A binder for this family 16 glycoside hydrolase from Algoriphagus faces a chemically mixed site. Aromatic side chains lie among acidic, basic and polar groups, mostly on loops, so the binder must cover nonpolar surface while supplying partners for the polar groups it takes out of water.

Target sequence: MKKAIVPLVFVTLAQVAFAQEFTPNLHDHNLWYVQNREPSKSTTNGIELNAGEGDGMMVLKDFDFQDGSIELDVKGEDKQGASFVGLAFNIQGEYEYETLYFRPFNFQNEARRTHAVQYTYNPDYTWDVLREKYPGKYENSLEPAPDPNDWFHLRITKISGKISVYVNNQPDPCLVVSSLSERDNGMIGLWVGNGSMGEFKNLKIVLQPTSVN

The starting minibinder has 93 residues and meets the site with two helices.

Starting sequence: MSEAEEILRRALRILEAIADAFEELMLRIENLIRRAYYREKKRYKGKPKKVEELKRILKLLFRILSEVREAFWERYDEAKSKLEEMLKEEEEK

Computed backbone of the complex, before any changes:
Amino acid sequence: MKKAIVPLVFVTLAQVAFAQEFTPNLHDHNLWYVQNREPSKSTTNGIELNAGEGDGMMVLKDFDFQDGSIELDVKGEDKQGASFVGLAFNIQGEYEYETLYFRPFNFQNEARRTHAVQYTYNPDYTWDVLREKYPGKYENSLEPAPDPNDWFHLRITKISGKISVYVNNQPDPCLVVSSLSERDNGMIGLWVGNGSMGEFKNLKIVLQPTSVN
Amino acid sequence: MSEAEEILRRALRILEAIADAFEELMLRIENLIRRAYYREKKRYKGKPKKVEELKRILKLLFRILSEVREAFWERYDEAKSKLEEMLKEEEEK
């Protein structure tokens, strides 16, 4: 008589951790803390952060991201020196966070296209510090190069501090970096740089369970 | 390629090098402004009038950089267009 053993084993195995998917409503003001911008409707399911002086963020409140993926559609513009758009993550304060951002005005510019995607860890590891100390390691070009004025799809994965960046569902990442933050986790948000607007839609977050034992 | 074409192509390369240096300088100045602002903001923690004044100064400095950037890129576009037109005319000779 072995009836009780089979159900117990099956229930235990069914409780192994599952990845969780989140699609937060970009228009629900109760979910978001906004820094230095006035968000407005971009499309039915999209949001616009307007251009303004200084950097801006739209941060998902009471949400902790460690390992998993973040994906969305992003749109900037072909505006030299004033179109910086992307994500902030591992947010600990107003200027204590990692960024993964794009410079659409560089996507198709032969002289500057190697400065199309950028990783930073504020305040100490800004783009200029990283370019000086670690040339070519925290920035890259995009292949194929998107149109600077069109939407592009962004997916980042972060597993044990390794960040991989995928644009337009390319099989190869356009950038792979090890996180420079001493913290494994924190809040996430939509990010725009000084003088920059940005449009965002179709945000999906997948949390990967961390191994515990 | 004629000597005139070579001179014009070199002028375009020089113009592009100037534009690259300008862009990098402007963005480095922005980082100096960010670092100064957030350092001073921490110093005046709990003093909202002072923090609001610092924010006004930050935004003024960024507006000034934006005006300088706009002026430079307008002149750059004019210069590049003139050089490209001159090069096209030389190539058609």
């Amino acid at each position: 008589m072995k009836k009780a053993i089979v159900p117990l084993v099956f229930v235990t195995l069914a409780q192994v951790a599952f990845a969780q998917e989140f699609t937060p409503n970009l228009h629900d003001h109760n979910l978001w803390y906004v820094q230095n911008r006035e968000p407005s409707k971009s499309t039915t399911n999209g949001i616009e952060l307007n251009a303004g002086e200084g950097d801006g963020m739209m941060v998902l409140k009471d949400f902790d991201f460690q390992d998993g993926s973040i994906e969305l559609d992003v749109k900037g513009e072909d505006k030299q020196g004033a179109s910086f758009v992307g994500l902030a993550f591992n947010i600990q304060g107003e200027y204590e966070y990692e960024t993964l951002y794009f410079r659409p005005f560089n996507f198709q510019n032969e002289a500057r296209r190697t400065h199309a995607v950028q990783y930073t860890y504020n305040p100490d590891y800004t783009w200029d510090v990283l370019r000086e100390k670690y040339p070519g390691k925290y920035e890259n070009s995009l292949e194929p190069a998107p149109d600077p004025n069109d939407w592009f799809h962004l997916r980042i994965t972060k597993i044990s501090g390794k960040i991989s960046v995928y644009v337009n569902n390319q099989p190869d990442p356009c950038l792979v970096v090890s996180s420079l933050s001493e913290r494994d986790n924190g809040m996430i948000g939509l990010w725009v740089g000084n003088g920059s607007m940005g449009e965002f839609k179709n945000l999906k977050i997948v949390l990967q369970p961390t191994s515990v034992n | 390629m004629s000597e005139a074409e070579e001179i014009l192509r070199r002028a375009l390369r020089i113009l592009e090098a100037i534009a690259d240096a300008f862009e990098e300088l402007m963005l480095r100045i922005e980082n100096l402004i960010r670092r100064a602002y957030y350092r001073e903001k921490k110093r005046y923690k709990g003093k909202p009038k002072k923090v609001e004044e610092l924010k006004r100064i930050l935004k003024l400095l960024f507006r000034i950089l934006s005006e300088v950037r706009e002026a430079f890129w307008e002149r750059y576009d004019e210069a590049k267009s003139k050089l490209e037109e001159m090069l096209k005319e030389e190539e058609e000779k």

Every structure and binding outcome here is a computed prediction, with no measurement behind it. Each variant is made from the best design so far, and mutations always refer to the binder.

## Variant 1: R34I and R35K

With R34I and R35K, both in helix 1, the modelled complex seems more loosely bound. Isoleucine keeps the contact of R34 with target Y95 but cannot form its salt bridge to target D55. K35 gains a hydrogen bond to target T126, which apparently fails to compensate.

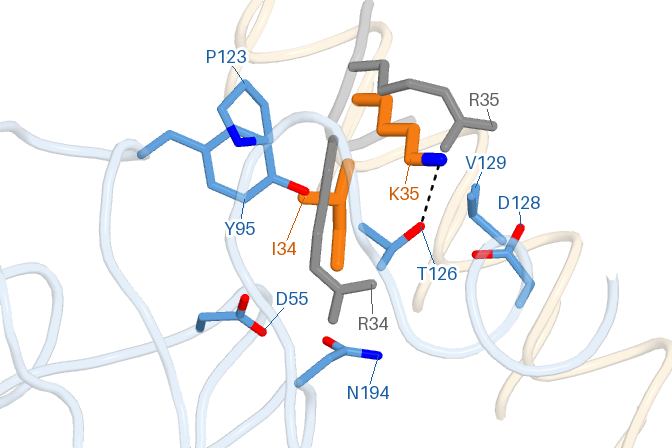
R34I and R35K near target D55, Y95 and T126, with old side chains gray, new ones orange and target residues blue. The close-ups each come from a single predicted structure, whose polar contacts are dashed; only those that persist from model to model count as bonds in the text.

## Variant 2: N31V and Y37H

The main point about N31V and Y37H is that they weaken the predicted interaction. Valine lies against target T126, W127 and D128 but lacks the amide that hydrogen-bonded to D128. H37 bonds to target Y95, yet farther along helix 1, E23 loses its polar links to target Q80 and R112. These losses may outweigh the gain.

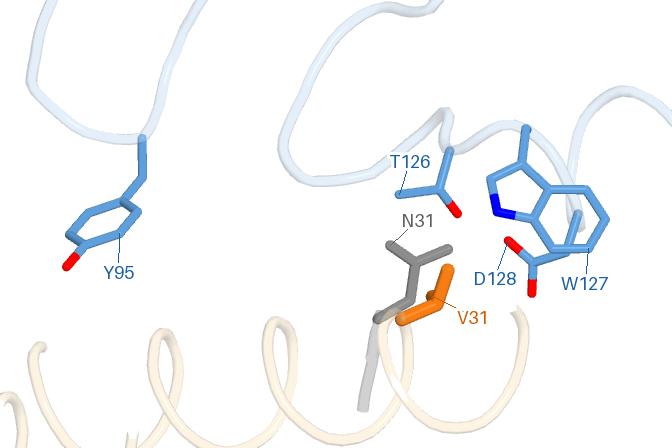
N31V beside target T126, W127 and D128.

## Variant 3: Y38F and F62L

Here Y38F and F62L are evaluated, and the result is predicted to bind far more loosely than the best design so far. Previously, Y38 met target E94 and Y95, while F62, in helix 2, covered target E53, G54 and N194. The variant cannot be placed reliably, so contacts cannot show whether the missing hydroxyl or the missing ring matters more.

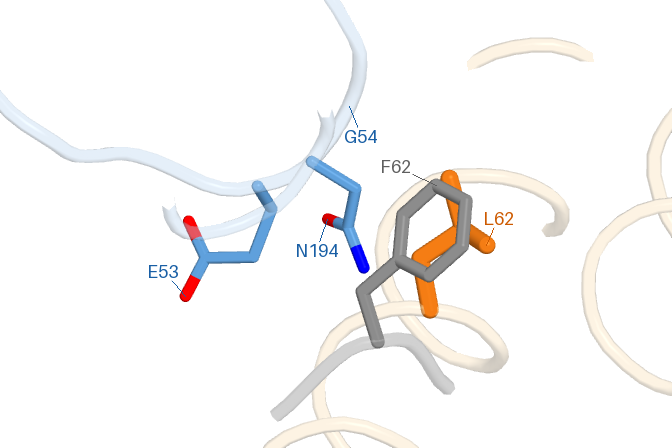
F62L with target E53, G54 and N194.

## Variant 4: R35F and Y38R

Judged against the best design so far, R35F and Y38R diminish predicted binding. F35 finds no lasting partner where arginine grazed target T126 and D128. R38 reaches target Y95 and P123 but, despite its charge, leaves target E94. Binder E23 also loses its hydrogen bond to target Q80, which may contribute.

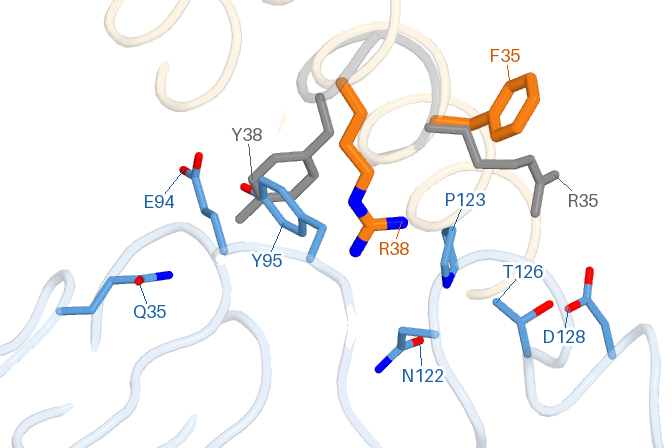
R35F and Y38R near target E94, Y95, P123 and T126.

## Variant 5: D20E and L27V

D20E and L27V, in helix 1, are computed to be unfavorable for binding. The longer glutamate keeps the charge of D20 but loses its salt bridge to target R112. Leucine touched both target F84 and W127, whereas the shorter valine misses F84. Side-chain reach plausibly matters at both positions.

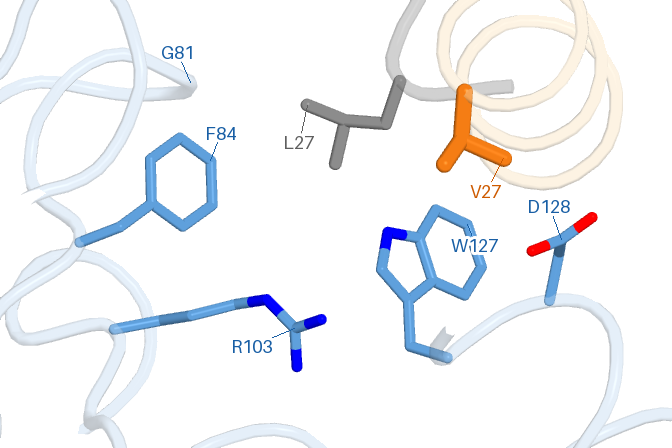
L27V beside target F84, W127 and D128.

## Variant 6: E24S and Y38D

With E24S and Y38D, the predicted complex seems far more loosely bound, and no dependable binding geometry emerges. Serine shortens a side chain that rested on target W127, and aspartate puts a negative charge where tyrosine met target E94. Repulsion is a reasonable but unconfirmed explanation.

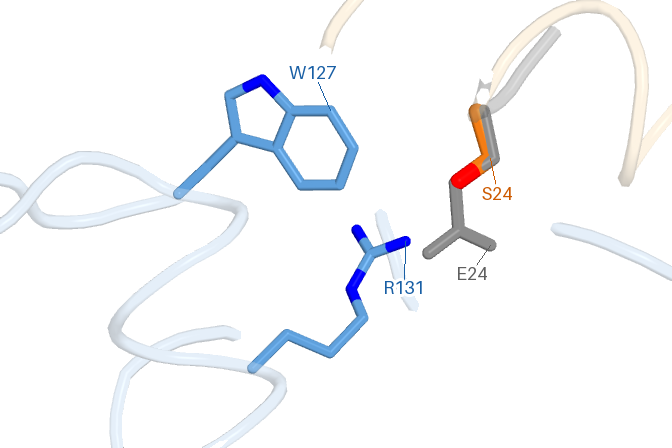
E24S near target W127 and R131, with the variant laid onto the earlier design's pose.

## Variant 7: L27D and R28Q

The effect of L27D and R28Q is to weaken the predicted interaction greatly. D27 loses the contact with target F84, and Q28 keeps target D128 but loses W127. A carboxylate is costly to strip of water, so it probably suits this aromatic patch poorly.

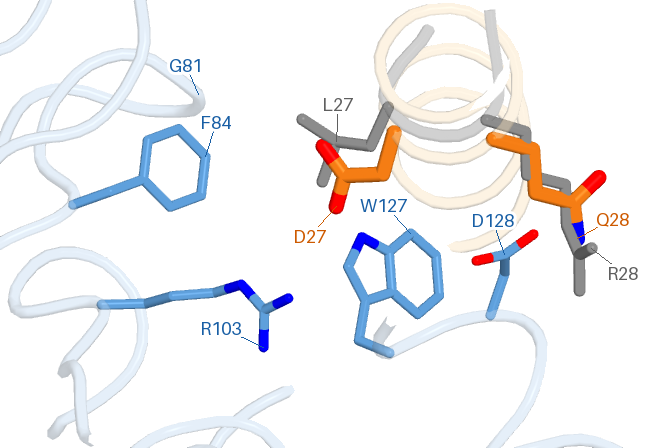
L27D and R28Q near target F84, W127 and D128.

## Variant 8: Y38H and W73F

The pair under evaluation is Y38H and W73F, and the resulting binder is predicted to be tighter than the best design so far. Both smaller rings retain a partner: H38 stays against target Y95, though not E94, and F73, in helix 2, stays against target Q80.

Elsewhere, binder E16 and D20 gain hydrogen bonds to target N109 and Q80, respectively, while binder E23 trades its salt bridge with target R112 for closer contact with Q80. The benefit may come from helix 1 settling differently, but neither mutation can be credited alone. Both are carried forward.

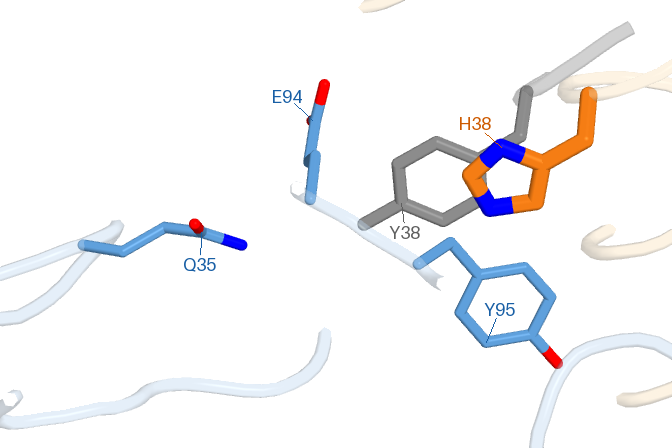
Y38H beside target E94 and Y95.

## Variant 9: R35K and F62H

Compared with this new best design, R35K and F62H sharply diminish computed binding. Lysine preserves the hydrogen bond to target T126 and salt bridge to target D128 that R35 now makes. Suspicion therefore falls on the more polar H62, which bonds to target N194 but leaves G54. The new hydrogen bonds from binder E16 and D20 also disappear.

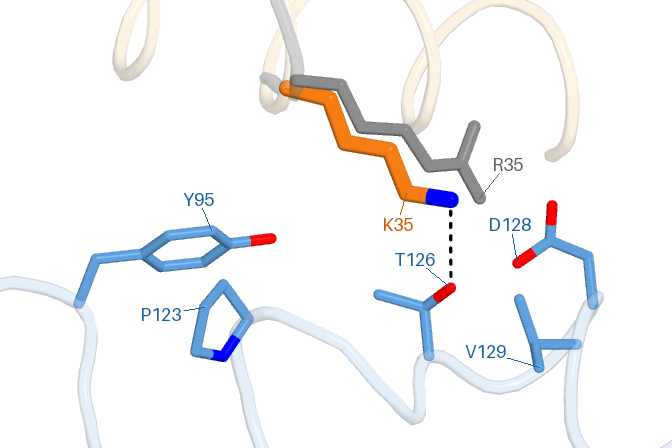
R35K beside target T126 and D128.

## Variant 10: E16D and N31I

E16D and N31I are strongly unfavorable for predicted binding. E16 reached target N109 and R112, but the shorter aspartate holds neither. Isoleucine, like valine earlier, touches target W127 and D128 without the hydrogen bond of N31. Nonpolar contact seems a poor substitute here.

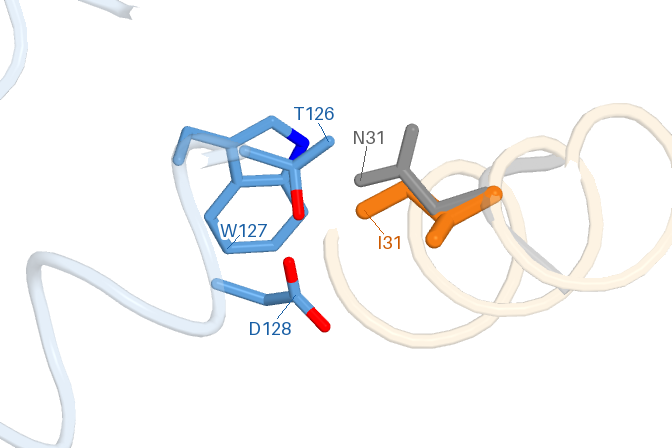
N31I with target T126, W127 and D128.

## Variant 11: S66N and E91I

With S66N and E91I, both in helix 2, the modelled complex seems more tightly bound. Serine only brushed target N194, whereas the longer asparagine hydrogen-bonds to it. Binder Y37 also gains a hydrogen bond to target E94, and binder H38 reaches target P123. Position 91 has no persistent target contact before or after, making S66N the likelier cause, although it is not tested alone. Both mutations are kept.

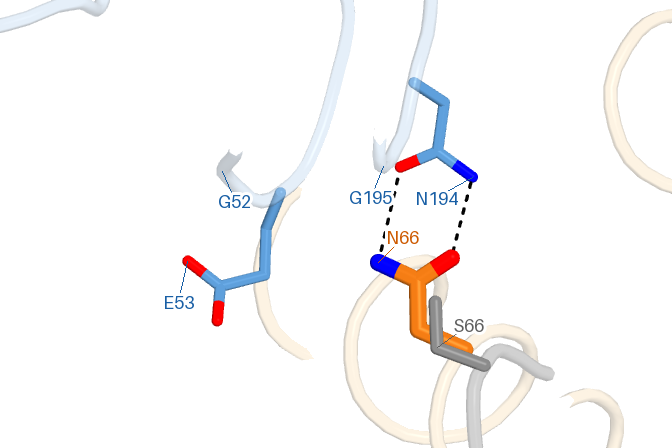
S66N near target E53, N194 and G195.

## Variant 12: D20E and E30H

What matters about D20E and E30H is that they greatly weaken the computed interaction. E20 touches target R112 but again lacks the salt bridge, and the hydrogen bond to target Q80 goes too. H30 exchanges a hydrogen bond to target N194 for one to target D55. The original acids appear better matched to their partners.

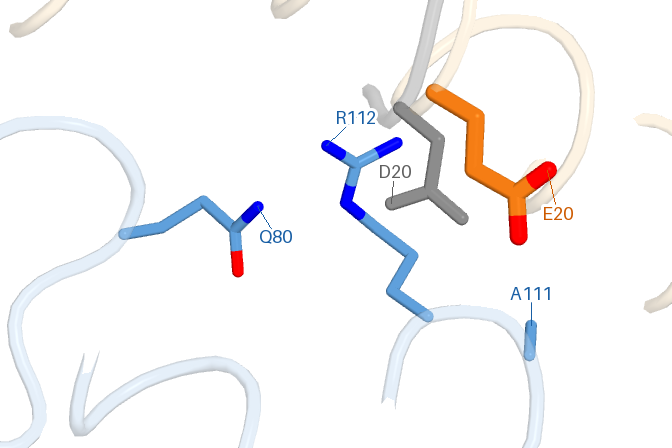
D20E beside target Q80 and R112.

## Variant 13: A19E and F62Y

When A19E and F62Y are evaluated, the result is a much looser predicted binder than the best design so far. Where alanine skimmed target Q80, E19 gains a salt bridge to target R112, and Y62 keeps the partners of phenylalanine. These contacts do not explain the decline. It may reflect losses nearby, as binder D20 gives up its bond to target Q80 and binder E23 leaves target G81 and F105.

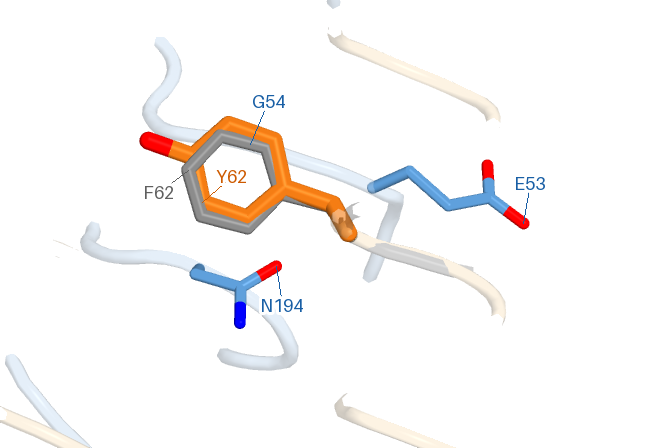
F62Y with target E53, G54 and N194.

## Variant 14: E16Q and K59Q

Judged against the best design so far, E16Q and K59Q confer essentially no change in predicted binding. Q16 retains the hydrogen bond to target N109, and Q59, in helix 2, retains the one to target N36 while losing contact with target E53. Charge seems dispensable at these positions. Neither mutation is adopted.

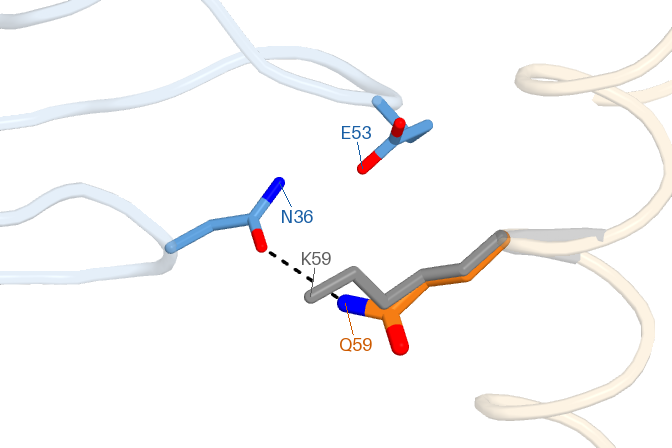
K59Q beside target N36 and E53.

## Variant 15: L27I and R35Y

L27I and R35Y are predicted to be highly unfavorable for binding. Isoleucine matches leucine in size but branches nearer the backbone, and it too misses target F84. Y35 loses the links that arginine made to target T126 and D128. Either loss could contribute.

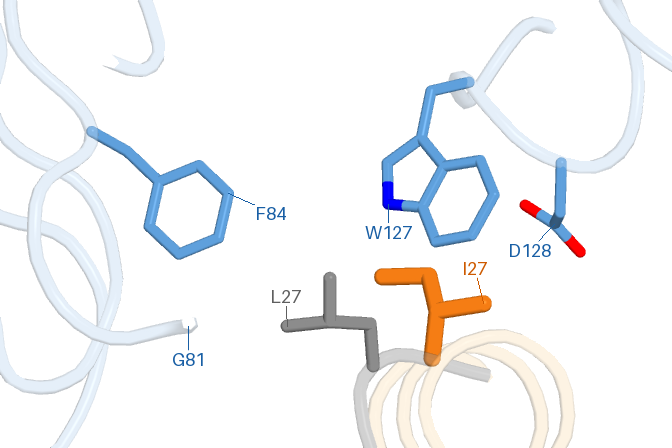
L27I near target F84, W127 and D128.

## What the predictions favor

The best design overall is variant 11, which carries Y38H, S66N, W73F and E91I and is predicted to bind far better than the start, with a confidently modelled interface.

Final sequence: MSEAEEILRRALRILEAIADAFEELMLRIENLIRRAYHREKKRYKGKPKKVEELKRILKLLFRILNEVREAFFERYDEAKSKLEEMLKEEIEK

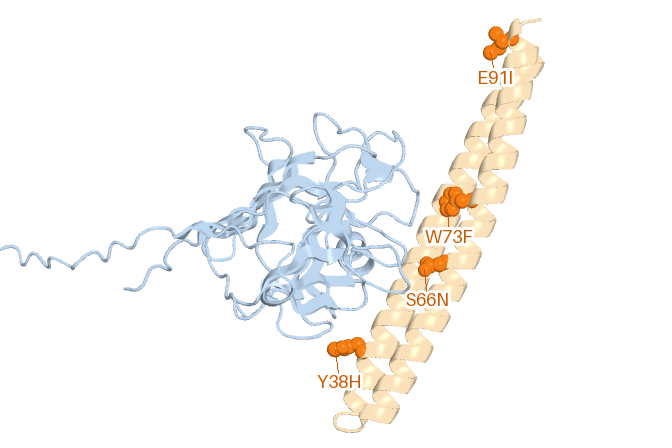
The final complex, with the target pale blue, the binder pale orange and the side chains that differ from the start as orange spheres.

Because mutations come in pairs, preferences at single positions remain inferences. For nonpolar contact, the predictions favor leucine at binder position 27, against target F84 and W127, and phenylalanine at 62, over target E53, G54 and N194. Compact rings suit binder positions 38 and 73, with histidine against target Y95 and phenylalanine against target Q80.

Around these, the models favor polar side chains of suitable reach. Binder D20 pairs with target R112, binder R34 with target D55, and binder N31 and R35 with target D128. Binder E30 and N66 both hydrogen-bond to target N194, while binder positions 16 and 59 accept a long neutral amide.

The predictions argue against replacing these polar partners with hydrophobic residues, or placing acids at binder positions 27 and 38. They also discourage trusting mutations that merely look conservative: D20E, L27I and F62Y all occur only in variants with weaker predicted binding.